Designing a minibinder against a bacterial DUF2513 protein

The chemical problem at this site is how to grip a surface that mixes exposed backbone, greasy side chains and charge. The target, a bacterial DUF2513 domain-containing protein, presents strands and loops in which glycine and serine lie among isoleucine, methionine and phenylalanine. A binder has to cover the nonpolar groups without stranding the polar ones.

Target sequence: MRIDLEYIAKILDVFLESEKAHVELPELEENGIALKGEPGFFDEKLVFHMQIAIDNELIGTKSGLARNIKEIGMHQSIDGMGSIISIPIRLTQKGHDFACALNNKEVLQKLKTEFKDAPFKVIFEGGQKLIEHFMKKKLDEILE

Starting binder, 64 residues: QEKYRVYFFFDFDLVLKKIRERGDFEEVFEETAEAFRDDFEDEEEYEDFAEALYEYFVEVLEQQ

Co-folded model of the target and the binder:
Amino acid sequence: MRIDLEYIAKILDVFLESEKAHVELPELEENGIALKGEPGFFDEKLVFHMQIAIDNELIGTKSGLARNIKEIGMHQSIDGMGSIISIPIRLTQKGHDFACALNNKEVLQKLKTEFKDAPFKVIFEGGQKLIEHFMKKKLDEILE
Amino acid sequence: QEKYRVYFFFDFDLVLKKIRERGDFEEVFEETAEAFRDDFEDEEEYEDFAEALYEYFVEVLEQQ
Repeated sequence: MRIDLEYIAKILDVFLESEKAHVELPELEENGIALKGEPGFFDEKLVFHMQIAIDNELIGTKSGLARNIKEIGMHQSIDGMGSIISIPIRLTQKGHDFACALNNKEVLQKLKTEFKDAPFKVIFEGGQKLIEHFMKKKLDEILE
Repeated sequence: QEKYRVYFFFDFDLVLKKIRERGDFEEVFEETAEAFRDDFEDEEEYEDFAEALYEYFVEVLEQQ
């Protein structure tokens, strides 16, 4: 499965739009992100992208970084049935920075077209450089 | 005492089939709960989950 930048941007935006300091997984579903896939299983796209977010330290819990999806309340039985425990989840600073970058339509489109098959690290750093470029340009205009 | 809120992804038709075929609610519950045991590192967390799962089974069956 390839990283879907619009999909991960939508996930991270749930945290940006929340009035609460923490988000729980059911709020993703309330915002149009499917939790259920095949009967009894998690949506595979969600599992993939949540693990990517964890691997890249974009999300965590109240106590710190998550190490796996179990720590954010996504549990699976040995025969593959899924369950969720509602655990408070948050964006890390890195996650917030990436979410803000992806919330810029021009940044998102450039990442989708120019870095389509790039490793996530390259996509993340590219997004940060693009948002820094736009902010520097805007600052130069203000100071002039 | 803070209780966990457990949100389950059941195709409960599958669970109901097992209960119907075996005629034993408690057996199906215990099998289902045990299938999650290794996904929990903390015994106390697992026990809280299993209790919440039991309550969920009872609630859904009472709505039948």

All the structures and effects described here are predictions from a model, and none has been checked by experiment. Each candidate is compared with the baseline, the best design up to that point. The first baseline is the starting binder, which the model cannot place reliably on the target.

1. The first candidate has F to Y at position 9, in a binder loop, and F to Q at position 49, in its third helix. Neither phenylalanine has contacts we can assign yet. Following these replacements, the complex is predicted to be less stable, and the baseline stays. Both add polarity, but the placement remains too uncertain to explain the loss.

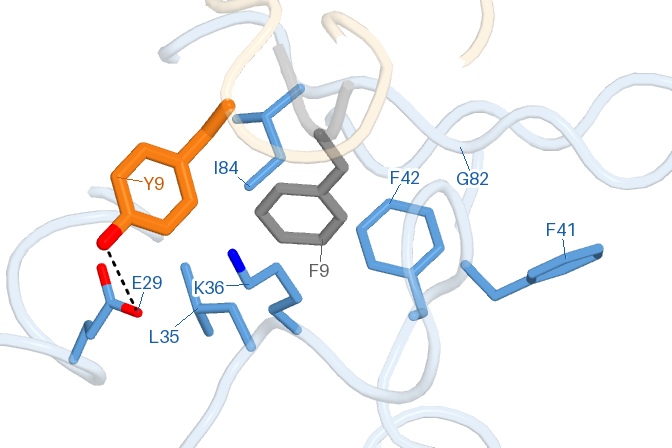
F to Y at position 9, with the old side chain in gray, the new one in orange and target residues, including K36, F41 and F42, in blue. In every panel, a dashed line is a polar contact in that particular model; a bond that most other predictions lack is treated as absent in the text.

2. Next come D to E at loop position 11 and F to L at position 49, again with no dependable contacts to start from. Predicted affinity decreases relative to the baseline, which is kept. One replacement lengthens an acid and the other removes a ring, but without a settled binding mode the cause is open.

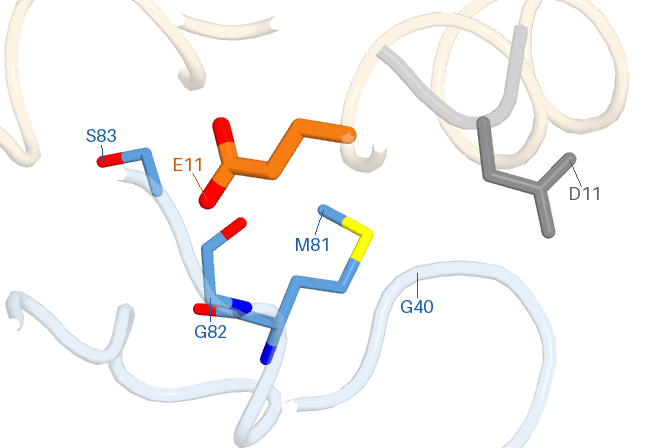
D to E at position 11, with the old binder laid onto the new pose, beside target G40, M81, G82 and S83.

3. This candidate takes R to P at loop position 5 and E to K at position 59 in the third helix, neither of which has a defined partner. It is predicted to bind far better and becomes the baseline. A defined interface appears, with P5 resting against target S86 and sharing a backbone hydrogen bond with it, while K59 makes no lasting contact. Proline may steady the segment ahead of the binder's strand, although the charge reversal could also contribute.

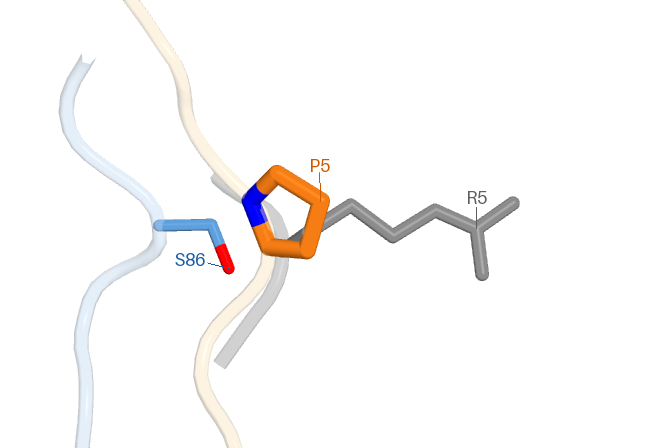
R to P at position 5, shown with target S86.

4. Here we have F to Y at position 8, in the binder's strand, and L to F at position 14, in its first helix. F8 lies against target S83, and L14 grazes target D79 and M81. The modelled complex is much less stable, so both are dropped. F14 meets target M81, while Y8 contacts target P26 and hydrogen bonds through its backbone to S83 and I84. The binder moves, and its V6 takes over the S86 bond from P5. I read this as the strand slipping by one residue into a poorer alignment.

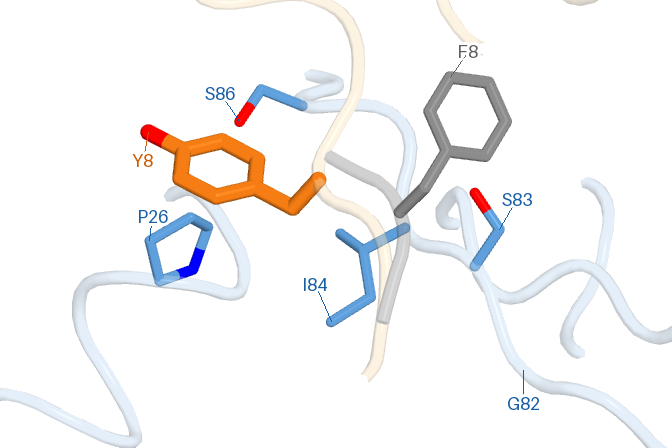
F to Y at position 8, among target P26, S83, I84 and S86.

5. The replacements are Y to H at position 4 and F to A at position 10, both in loops. Y4 covers target S86, I87 and P88, and F10 covers target M81 and G82. Computed affinity falls sharply, leaving the baseline in place. The model can no longer place the binder reliably. Nonpolar surface is removed on both sides of the strand, which may loosen it, though the two effects cannot be separated.

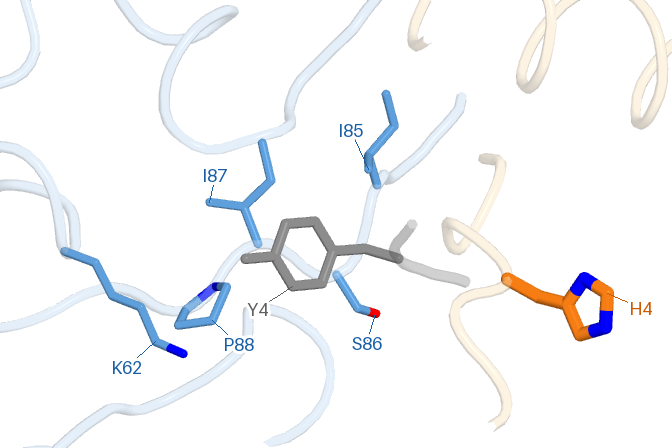
Y to H at position 4, with the variant laid onto the earlier pose, beside target S86, I87 and P88.

6. Now F to I at position 9 is paired with F to L at position 49. F9 nestles among target K36, G40, F41, F42, G82, S83 and I84, with a backbone hydrogen bond to G82, while F49 lies on target S83 and I85. Versus the baseline, this pair is expected to bind far worse and is set aside. No clear binding mode survives. Branching next to the backbone may fit poorly at position 9, or leucine may cover too little at 49.

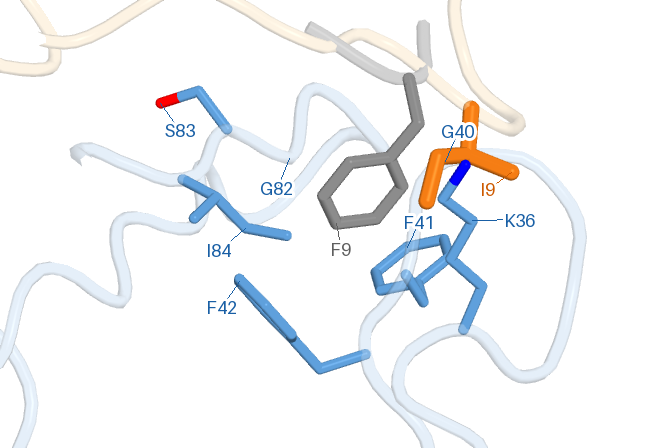
F to I at position 9, with the variant laid onto the earlier pose, near target G40, F42 and G82.

7. This candidate carries F to V at position 9 and F to Y at position 10, altering the ring in that target pocket and its neighbor over target M81 and G82. The complex is predicted to be less stable, and the baseline holds. V9 only brushes target G40, G82 and S83 and lacks the backbone bond, while Y10 keeps M81. The binder's second helix gains contacts, but its K18 loses a salt bridge to target D79. Valine is probably too short for the pocket.

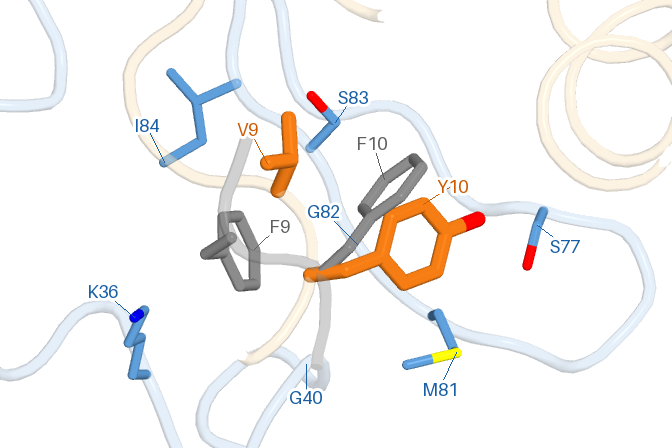
F to V at position 9 and F to Y at position 10, near target G40, M81, G82 and S83.

8. With F to S at position 9 and F to V at position 49, the rings facing the target's F42 pocket and its I85 both give way to small residues. Predicted affinity drops steeply, and neither is retained. The binder's placement becomes uncertain, plausibly because so much buried nonpolar surface disappears at once.

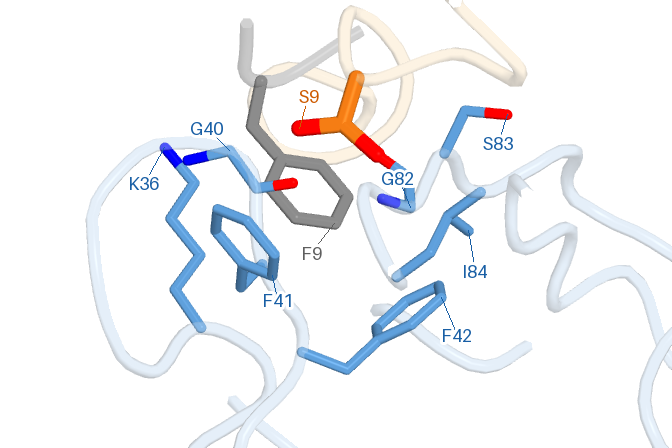
F to S at position 9, with target residues including G40, F41, F42 and G82.

9. The next replacements are P to D at position 5 and F to R at loop position 40. P5 holds the backbone bond to target S86, and binder F40 sits against target H75 and I85. The model has this candidate binding far worse, so the baseline is unchanged. Again there is no trustworthy pose. A charge would be an awkward neighbor for the target's isoleucine, and losing proline may add to the cost.

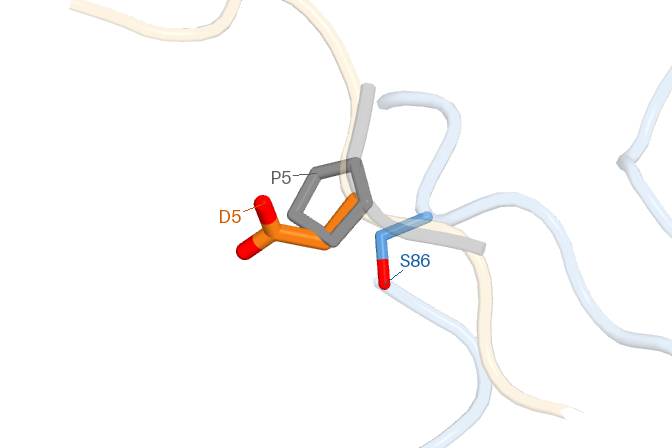
P to D at position 5, shown with target S86.

10. Both replacements lie in the third helix: E to I at position 45 and F to W at position 49. E45 has no steady partner, and F49 contacts target S83 and I85. The predicted complex is more stable, and this becomes the baseline. W49 keeps both contacts and adds a hydrogen bond to S83, while I45 lightly touches I85. Tryptophan seems suited to this spot, since it offers a broad nonpolar face and an NH donor, but I45 may share the credit.

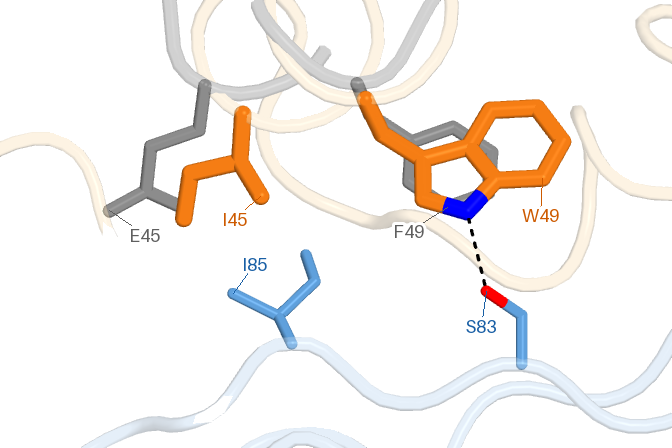
F to W at position 49 and E to I at position 45, beside target S83 and I85.

11. Here the edits are F to H at position 8 and D to N at position 11. In this baseline F8 skims target K36, G82 and S83, and D11 has no persistent contact. Modelled affinity is greatly reduced, and the pair is discarded. H8 pairs its backbone with target I84, and N11 contacts target G40 and hydrogen bonds to the backbone of G80. However, binder Y7 loses its bond to target S83, and binder A35 its bond to target I78. The new bonds apparently come at the expense of a better arrangement.

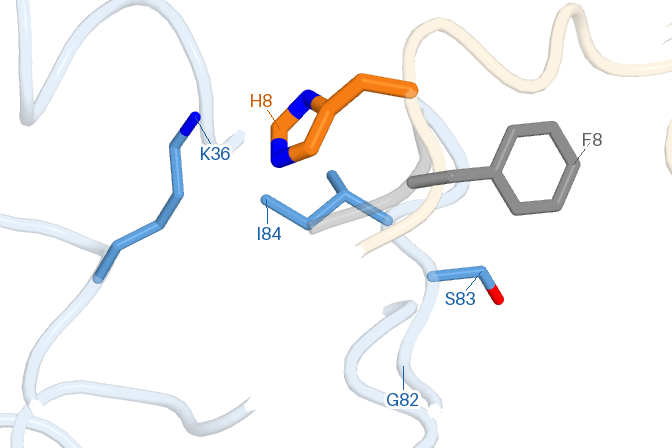
F to H at position 8, among target K36, G82, S83 and I84.

12. F to H at position 8, replacing the same lightly engaged ring, now comes with K to R at position 17, a first-helix residue with no regular partner. This candidate is predicted to bind far worse than the baseline, which stands. R17 stays unengaged, H8 again pairs with target I84, and the S86 backbone bond passes from binder P5 to V6. The likeness to candidate 4 suggests that a more polar ring at position 8 encourages the strand to slip.

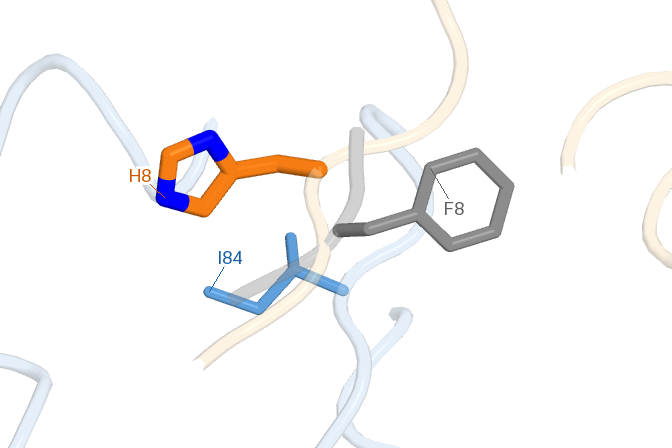
F to H at position 8, with the old binder laid onto the new pose, beside target I84.

13. This candidate combines P to M at position 5 with F to L at position 9. P5 bonds to target S86, and F9 occupies the pocket, now including target L35, with its backbone bonded to G82. The complex is computed to be more stable, and both replacements enter the baseline. M5 preserves the S86 bond, so that bond does not require proline. L9 touches only target G40, F42 and G82 but forms backbone bonds to both glycines. Leucine may fill the space while letting the loop settle closer, although methionine's share is unknown.

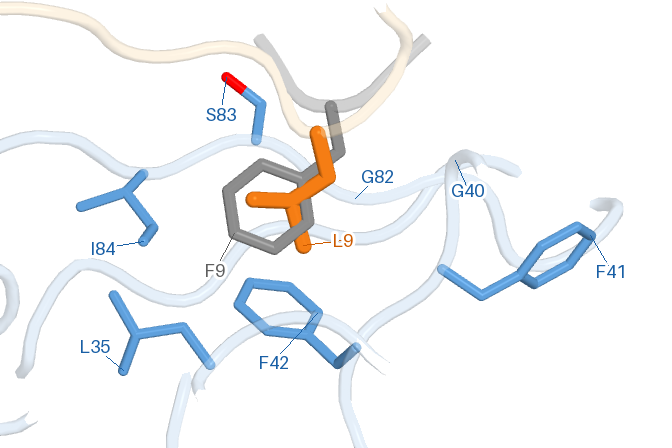
F to L at position 9, among target residues including G40, F42 and G82.

14. Next are D to N at position 11 and Y to W at position 46 in the third helix. D11 just reaches target K36, and Y46 has no stable contact. Predicted affinity is much lower, so the baseline stays. Neither new residue engages the target steadily. A weak attraction to the lysine may be lost, but the contacts do not account for so large a drop.

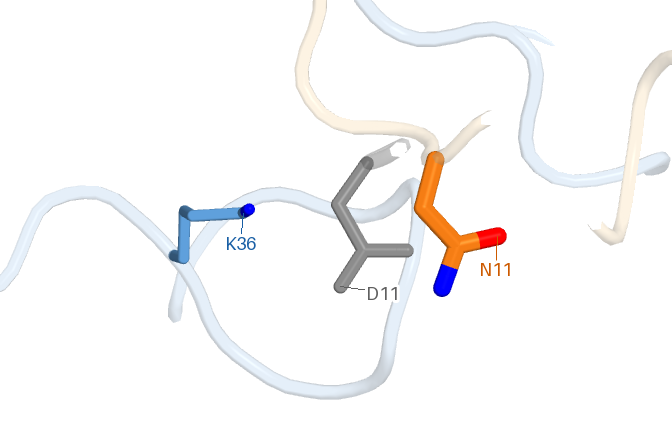
D to N at position 11, shown with target K36.

15. Here L to F at position 9 accompanies A to M at position 35 in the second helix. L9 has backbone bonds to target G40 and G82, and binder A35 has one to target I78. The candidate is expected to bind worse and is not kept. F9 retains both glycine bonds and touches more of the pocket, while M35 contacts target M81 but loses the I78 bond. The longer side chain may hold the helix away from that target loop, though the restored ring could also be responsible.

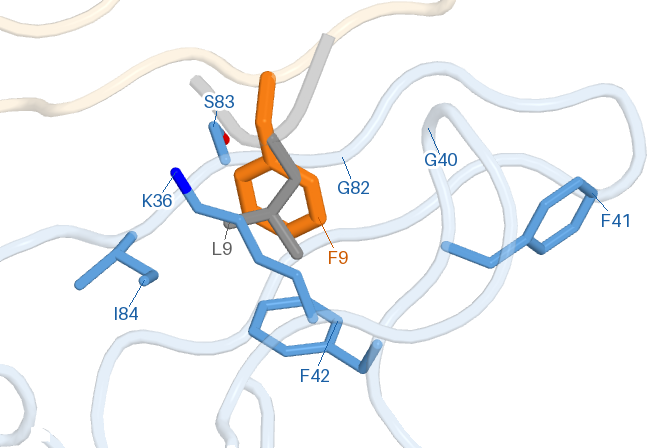
L to F at position 9, with target residues including K36, G40, F42 and G82.

16. The same L to F at position 9, in the pocket by target G40 and G82, is joined by F to Y at position 36. Binder F36 spreads across target H75, Q76, S77, M81, G82 and S83. The predicted complex is far less stable, and the baseline remains. F9 lacks the G40 bond this time, and Y36 hydrogen bonds to target S77 but gives up the rest of its patch. The hydroxyl probably pulls the ring out of a snug position.

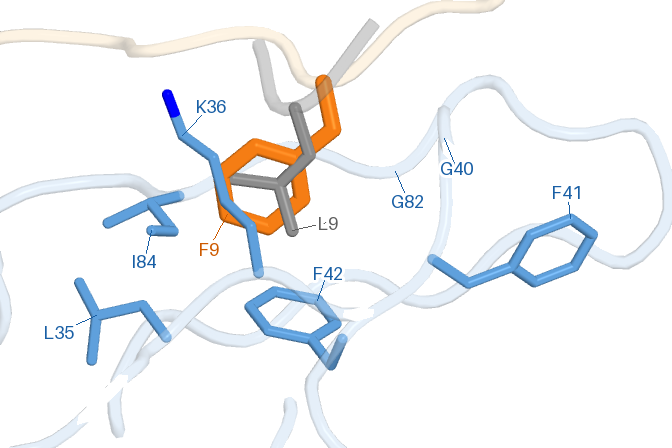
L to F at position 9, with target residues including L35, G40, F42 and G82.

17. This candidate has F to H at position 8 and A to G at position 52 in the third helix. F8 rests on target S83, while A52 has no consistent contact. Computed affinity decreases greatly, and both are rejected. The model finds no dependable placement. Histidine at position 8 has accompanied a large loss each time, and glycine may also weaken the helix that carries W49.

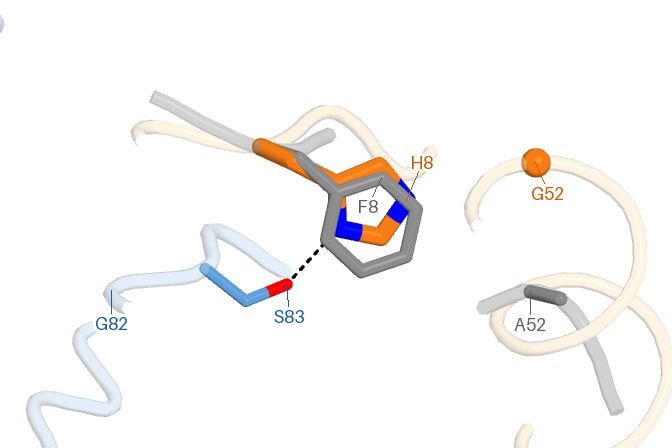
F to H at position 8 and A to G at position 52, with target G82 and S83.

18. The edits are F to L at position 10 and A to G at position 35. F10 lies against target M81, and binder A35 bonds to the backbone of target I78. Versus the baseline, predicted binding is far worse, so neither is adopted. Both contacts persist, so they do not explain the result. Leucine may cover the methionine less well, or glycine may loosen the second helix.

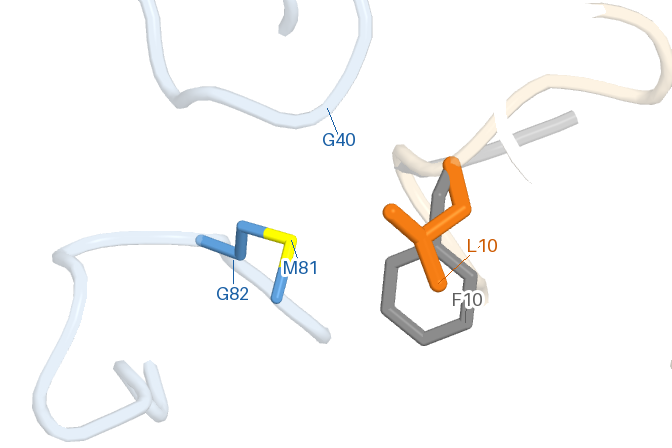
F to L at position 10, near target G40, M81 and G82.

The best design is candidate 13, which has a confidently modelled interface and is predicted to bind far better than the start. It differs by R to M at position 5, F to L at 9, E to I at 45, F to W at 49 and E to K at 59.

Final binder: QEKYMVYFLFDFDLVLKKIRERGDFEEVFEETAEAFRDDFEDEEIYEDWAEALYEYFVKVLEQQ

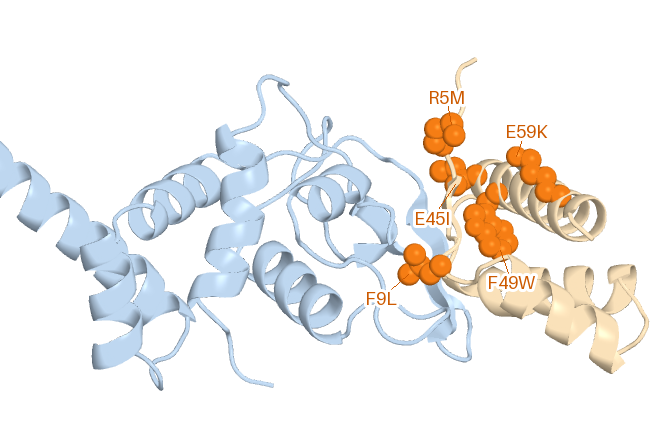
The final complex, with the target in pale blue, the binder in pale orange and side chains that differ from the start as orange spheres.

For this target, the predictions favor an extended binder segment held in one alignment by backbone hydrogen bonds: position 5 to target S86, Y7 to target S83 and I84, and position 9 to target G40 and G82. Around those bonds they favor nonpolar cover, with Y4 over target I85 through P88, Y7 against target P26, phenylalanine at 8 and 10, and leucine at 9.

From the rest of the binder, they favor alanine at 35 beside target I78, phenylalanine at 36 and 40 near target H75, and tryptophan at 49, where it can both cover target I85 and bond to S83. Acidic residues complete the modelled interface, with binder D39 pairing with target K70 and binder E41 with target R67, although E41 also lies near the like-charged target E71 and neither acid is varied here.

The predictions argue against more polar rings at 8 and 36, small or beta-branched residues at 9, shrinking the side chains at 10 and 49, a charge at 40, and glycine in the helices. Since every replacement comes paired with another, these preferences are inferences. Above all, an added contact is worth little in these models when it displaces the backbone pairing already in place.